The target is glucosamine 6-phosphate N-acetyltransferase from Astrocoeniina.

Target sequence: MFDKQLLKGIDLSKGECRLHESGLSVENPGDNLILRPLGADDYDKERFHAMRSCPGTYYLIVIEDVKLAKLVACGTLVVEQKFIHDTAVRGRIEDIVVDGSCRGNKIGKLIVETLILLGKKLGCYKISLECKDPLLTFYTQFGLKHEDKQNYLCKRFFH

Starting minibinder sequence: MLEFDVHPGGDPRPALILALMMVRVDLRRKRRPAVPVRFRINGDPQEPMILSEEVIDALEEELRQ

The predicted pose of the binder on its target:
Amino acid sequence: MFDKQLLKGIDLSKGECRLHESGLSVENPGDNLILRPLGADDYDKERFHAMRSCPGTYYLIVIEDVKLAKLVACGTLVVEQKFIHDTAVRGRIEDIVVDGSCRGNKIGKLIVETLILLGKKLGCYKISLECKDPLLTFYTQFGLKHEDKQNYLCKRFFH
Amino acid sequence: MLEFDVHPGGDPRPALILALMMVRVDLRRKRRPAVPVRFRINGDPQEPMILSEEVIDALEEELRQ
Repeated sequence: MFDKQLLKGIDLSKGECRLHESGLSVENPGDNLILRPLGADDYDKERFHAMRSCPGTYYLIVIEDVKLAKLVACGTLVVEQKFIHDTAVRGRIEDIVVDGSCRGNKIGKLIVETLILLGKKLGCYKISLECKDPLLTFYTQFGLKHEDKQNYLCKRFFH
Repeated sequence: MLEFDVHPGGDPRPALILALMMVRVDLRRKRRPAVPVRFRINGDPQEPMILSEEVIDALEEELRQ
């Protein structure tokens, strides 16, 4: 999806969840685990190439268990460029999926914190997301805050 | 049975397509014709289903509409 070199130097000690105290890093996310960009072999090649052809926009990461030969987590950072003098960018986290066998293994925290720190490295002036009420306590542990009187409005188009 | 916790950004369809991608990878790497799967969407457990590549293809087509 993107150049894996962008993941180099992401330092979990700069995150809010203290994952580094458990010996975890982006380069060493746990025994038999690899944290990497989504690859062409993981997904529909046509959609993968469409997203990859948008420079500086789509950052999808996966955690692969090489012993169990499966993906155990996936998460998305979308970076939006703004037409302002400083070429500011902002990030949005979307679509977090975690294997249920990994509950309590900090994999969900690891993928979210990595996306936040990646967004910071990419120069995002903020990272935001939308979530349902049951996930508020999960996401606030990363320093994300509920902003009063901000509304989400939606118009859906089908087929 | 595989289980997945799915936390969509708003529209659940993109997150579900990524979850189906993870199931397809498991089916192909383990050379299984099908596997029972349960999704939890924002903490809410869904009915289990048996997923094959054929069923995944049909679900993805429906979700992309």

All structures and binding effects described here are computed, not measured.

Q: What does changing M to A at position 21 of the binder do to binding?

A: It is predicted to impair binding. From the binder's first helix, M21 reaches the target's L38, D42 and Y43. Alanine keeps only Y43. The binder's L18 also comes to rest against Y43, but that apparently cannot replace methionine's long, flexible side chain.

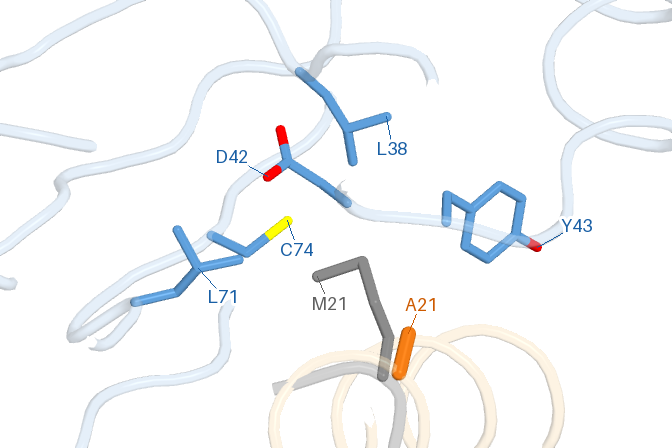
M to A at position 21 near target L38, D42 and Y43, with the old side chain gray, the new one orange and target residues blue. The close-ups each come from a single predicted structure, whose polar contacts are dashed; only those that persist from model to model count as bonds in the text.

Q: What is the predicted effect of A to G at position 15?

A: Negative. A15, in the same helix, lies against the target's D95. Glycine trades that packing for a backbone hydrogen bond to D95, while the binder's G9 loses its own. Binder H7 and A19 also lose their packing with target I96 and V97. Removing the methyl group may loosen both the fit and the helix.

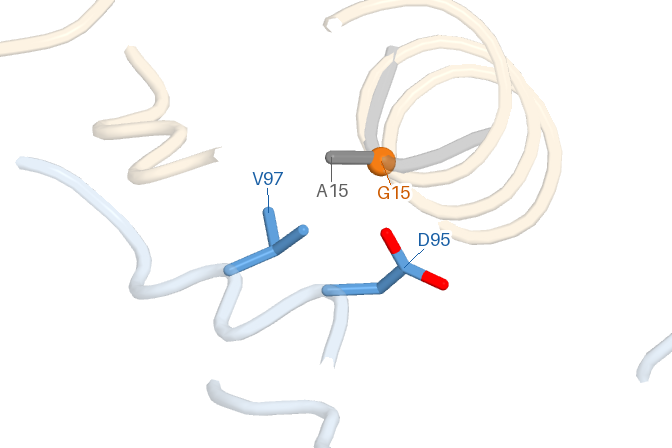
A to G at position 15, with target D95 and V97.

Q: Does the variant with L to H at position 18 enhance binding?

A: No, it reduces predicted binding. L18, on the binder's first helix, nestles against the target's L60 and C74. Histidine keeps C74 but gives up L60 for D95, and the backbone hydrogen bond to D95 passes from binder G9 to A15. A polar ring probably suits this greasy patch less well than leucine.

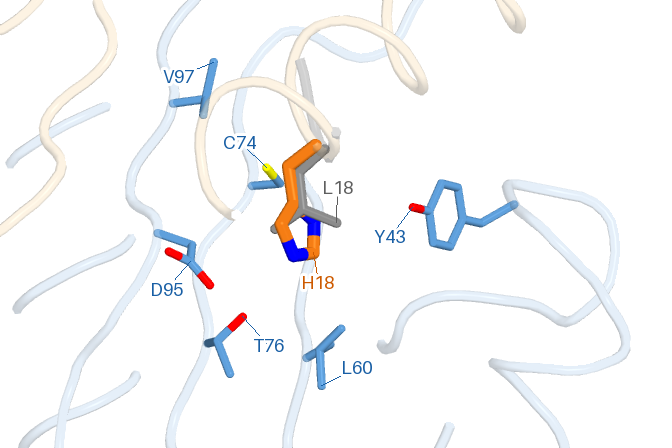
L to H at position 18, with target L60, C74 and D95.

Q: Is V to R at position 25 worth synthesizing if the goal is tighter binding?

A: No, it is predicted to bind worse. The binder's helical V25 touches the target's L71. Arginine keeps that contact and forms salt bridges with target D42 and E64, but approaches the positive R36. Meanwhile, binder R29 loses its bridge to E64, and K30 its hydrogen bond to the target's L68 backbone. The new arginine seems to compete with a neighbor already doing the job.

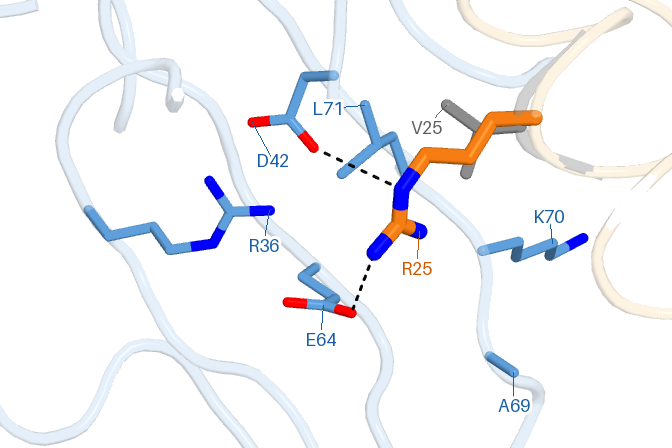
V to R at position 25, with target R36, D42, E64 and L71.

Q: Relative to the starting design, would F to L at position 4, together with P to S at position 8, be expected to raise or lower binding?

A: Raise it, most likely. In the binder's first strand, F4 contacts the target's V97 and D99, whereas leucine keeps only D99. In the following loop, proline grazes target D95 and E130, and serine grazes E130, C131 and K132. The backbone hydrogen bond to D95 moves from binder G9 to A15.

These contacts do not explain the gain, and neither change can be credited alone. Both carry forward into the working design.

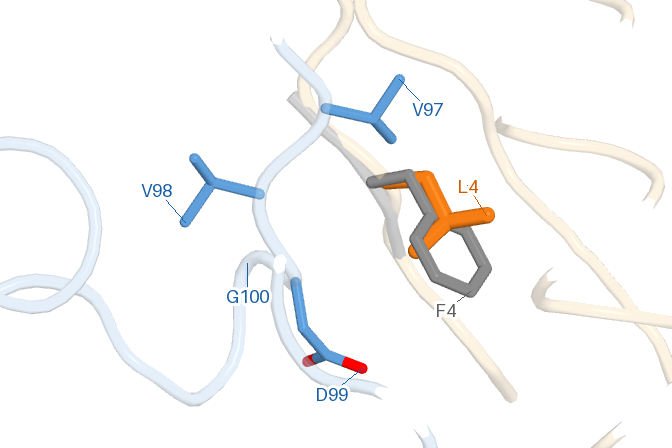
F to L at position 4, with target V97 and D99.

Q: What does H to M at position 7 do to the binding of the working design?

A: It enhances predicted binding. The binder's H7 pairs backbone to backbone with the target's I96, and its side chain meets I96 and L135. Methionine preserves all this and also reaches V98 and F138. A flexible, nonpolar chain plausibly fills this hydrophobic pocket better than histidine. M7 joins the working design.

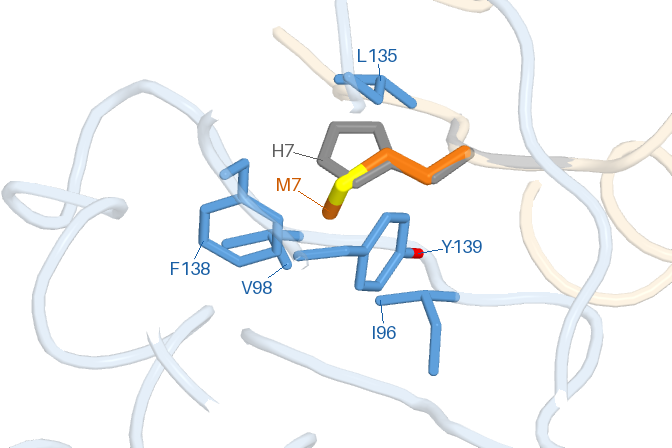
H to M at position 7, with target I96, V98, L135 and F138.

Q: What is the predicted effect of M to Y at position 22, in brief?

A: Strongly negative. M22 projects from the binder's first helix onto the target's L71, V72, A73 and V97. Tyrosine hydrogen-bonds to D99 and the L71 backbone, but abandons A73 and V97. Along the helix, binder I17, L18 and M21 lose target Y43, C74 and L38 respectively, though L18 gains Y43. The rigid ring probably fits poorly and disturbs how the helix sits.

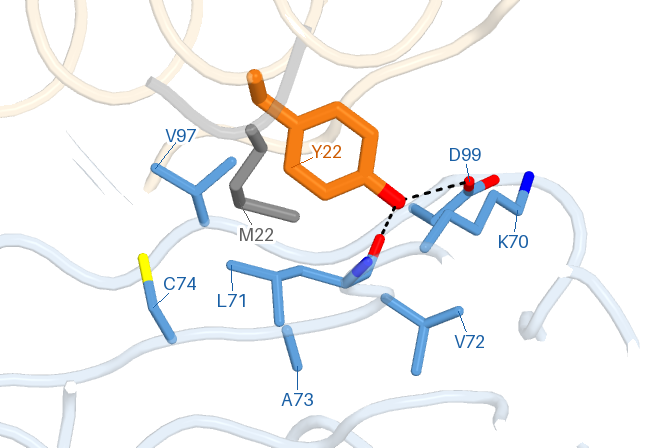
M to Y at position 22, with target L71, V72, A73, V97 and D99.

Q: Does the candidate with M to S at position 7 enhance binding?

A: No, predicted binding falls. Serine still pairs with and touches the target's I96, and adds a hydrogen bond to Y139, but cannot reach V98, L135 or F138. Binder V6 gains target V97, and a backbone hydrogen bond to target E130 shifts from G10 to G9. These adjustments apparently do not pay for an underfilled pocket.

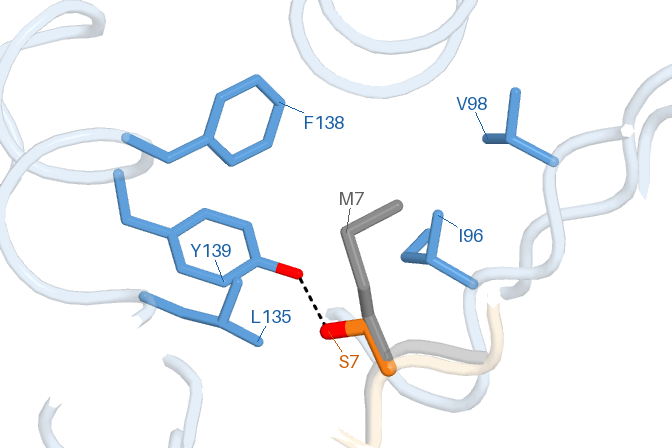
M to S at position 7, with target I96, V98, L135, F138 and Y139.

Q: For tighter binding, is M to D at position 7 worth making?

A: No, it is expected to bind worse. The backbone pairing with target I96 survives, but of methionine's side-chain partners aspartate retains only L135. Binder V6 gains target V97, while G10 loses its hydrogen bond to E130. Besides being short, aspartate brings a charge that is likely costly in nonpolar surroundings.

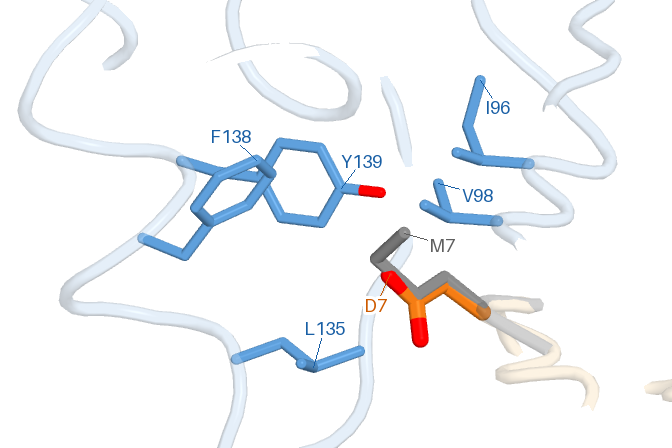
M to D at position 7, with target I96, V98, L135 and F138.

Q: Relative to the working design, would D to F at position 5, with N to G at position 42, be expected to raise or lower binding?

A: Lower it, most likely. Phenylalanine keeps the binder strand's backbone pairing with target V98 and adds contact with G100. The binder's N42, in a loop, leans on target K132, which glycine only brushes. Binder M7 and G9 gain backbone hydrogen bonds to target Y139 and E130, while M21 loses C74. The lost packing may matter, but the two changes cannot be separated.

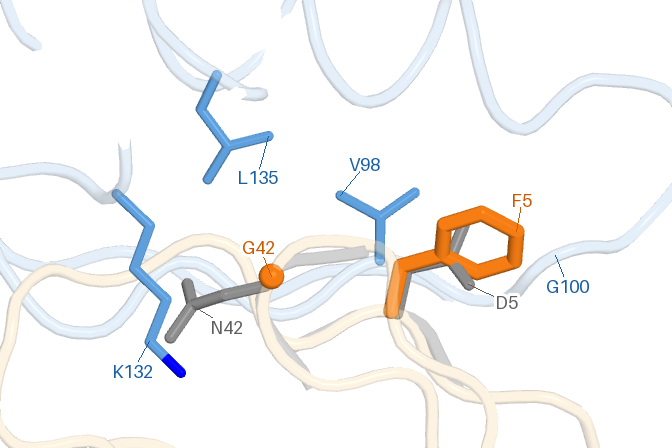
D to F at position 5 and N to G at position 42, with target V98, G100 and K132.

Q: What do G to Q at position 9 and A to G at position 15 together do to binding?

A: They are predicted to impair it. The binder's loop residue G9 hardly meets the target, whereas glutamine lies against target E94 and E130. Neighboring G10, however, loses its hydrogen bond to E130. Glycine at 15 keeps the backbone bond to target D95 but loses alanine's packing. That change was unfavorable alone in the starting design, so it may contribute here, leaving glutamine's effect unknown.

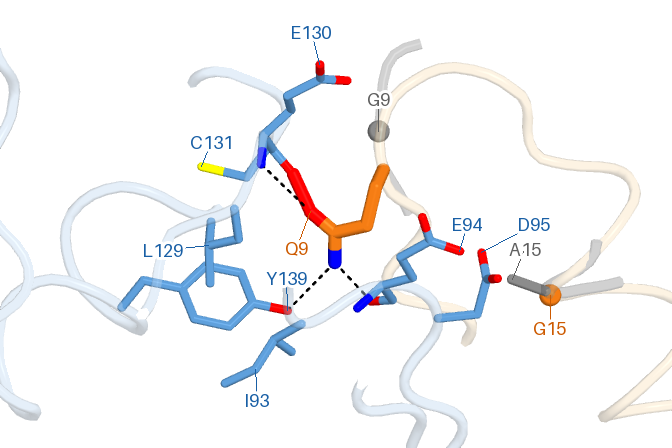
G to Q at position 9 and A to G at position 15, with target E94, D95 and E130.

Q: What is the predicted effect of M to V at position 22 plus K to V at position 30?

A: Negative. Valine at binder position 22 retains the target's L71 but falls short of V72, A73 and V97. Farther along the helix, K30 hydrogen-bonds to the target's L68 backbone, where valine makes no lasting contact. Either loss could be responsible. Taken with the tyrosine result, this suggests position 22 needs both reach and flexibility.

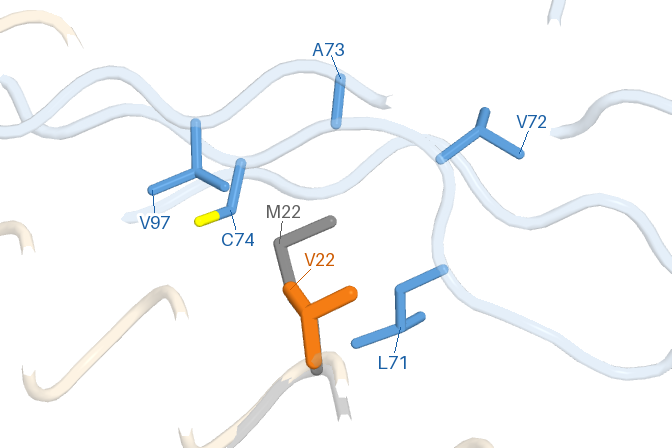
M to V at position 22, with target L71, V72, A73 and V97.

Q: Does the candidate with G to S at position 10 and P to N at position 14 enhance binding?

A: No, predicted binding is about the same. In the binder's loop, serine exchanges glycine's backbone bond to target E130 for a hydrogen bond and packing with Y152. Early in the helix, asparagine hydrogen-bonds to target D95, which proline only skims. Binder R13 leaves the like-charged target R156, but binder R24 approaches target K45. Gains and losses may cancel, and neither change is kept.

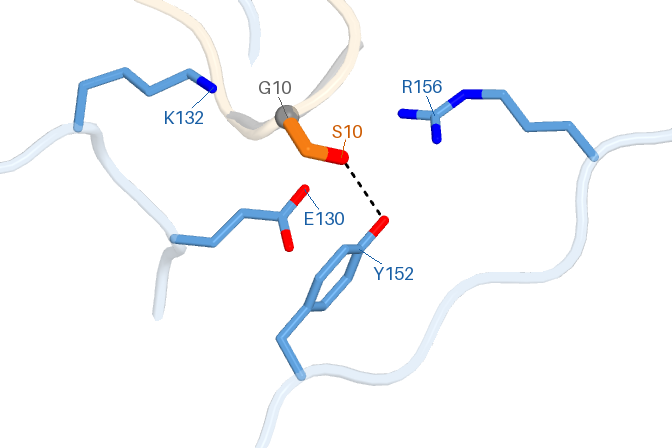
G to S at position 10, with target E130 and Y152.

Q: Is E to Q at position 3 worth synthesizing for tighter binding?

A: Probably not; predicted binding looks unchanged. This binder strand residue pairs with the target's G100 through its backbone, which glutamine does equally well. E3 forms a salt bridge with target R103 in the starting design but not in the working design, so its charge probably contributes little. E3 stays.

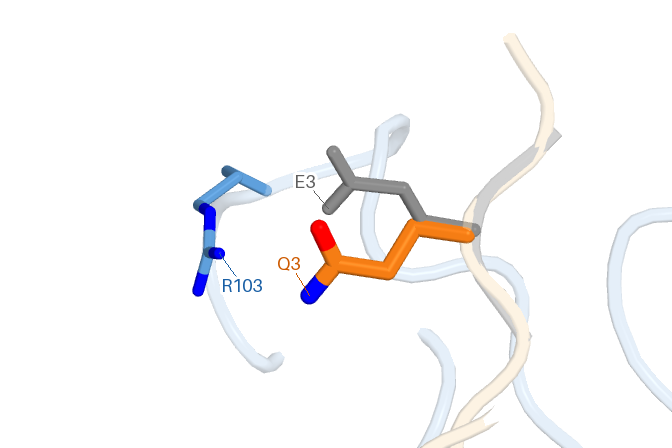
E to Q at position 3, with target R103.

Q: Relative to the working design, would I to F at position 17 be expected to raise or lower binding?

A: Neither; binding would likely stay about the same. The binder's helical I17 rests against the target's Y43. Phenylalanine makes only glancing contact there, and binder M21 loses target C74. These contacts seem to carry little weight, and I17 stays.

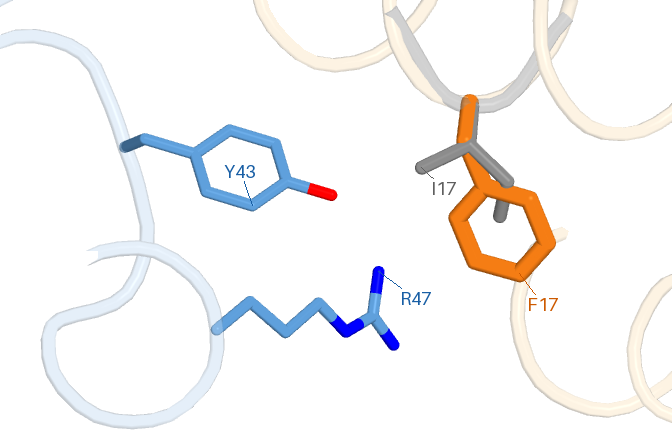
I to F at position 17, with target Y43 and R47.

Q: What do M to W at position 7 and G to N at position 9 do to binding?

A: Together they impair predicted binding. Tryptophan keeps methionine's contacts with the target's I96, V98, L135 and F138, and adds G108. Asparagine touches and hydrogen-bonds to target E130, while binder G10 loses its bond there. The ring may crowd the pocket, or the loop may need glycine's freedom; the contacts do not decide between them.

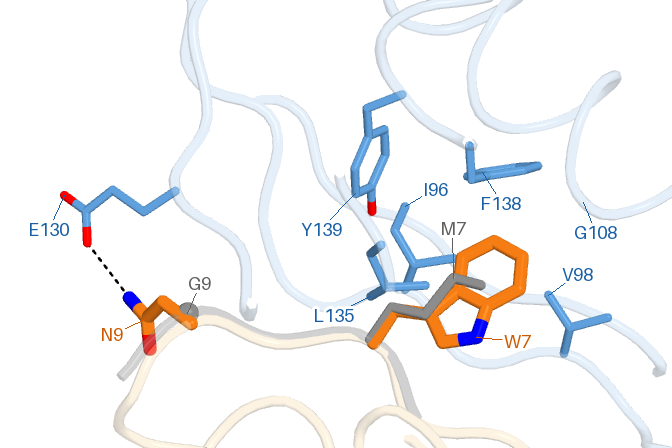
M to W at position 7 and G to N at position 9, with target I96, V98, G108, E130, L135 and F138.

The best design overall carries F to L at position 4, H to M at position 7 and P to S at position 8. It is predicted to bind far better than the start, with a confidently modelled interface.

Final sequence: MLELDVMSGGDPRPALILALMMVRVDLRRKRRPAVPVRFRINGDPQEPMILSEEVIDALEEELRQ

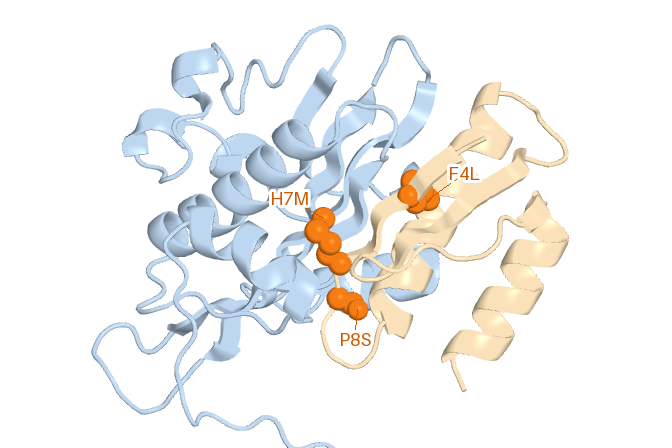
The final complex, with the target pale blue, the binder pale orange and side chains that differ from the start as orange spheres.

The predictions favor a binder strand whose positions 3, 5 and 7 pair with the backbone of target G100, V98 and I96. Position 7 does best with a flexible, nonpolar side chain, methionine among those tried, in the pocket of target I96, V98, L135 and F138. L4 and S8 are favored as a pair.

On the binder's helix, they favor alanine at 15 against target D95, leucine at 18 against L60 and C74, methionine at 21 reaching L38, D42 and Y43, and methionine at 22 across L71, V72, A73 and V97. Valine at 25 covers target L71 and leaves E64 to the binder's R29. Positions 3 and 17 tolerate the changes tried, as do 10 and 14 together.

The predictions argue against small polar or charged residues at 7, glycine at 15, histidine at 18, a short side chain at 21, arginine at 25 and especially tyrosine at 22. In these models, new hydrogen bonds repeatedly fail to make up for lost nonpolar packing.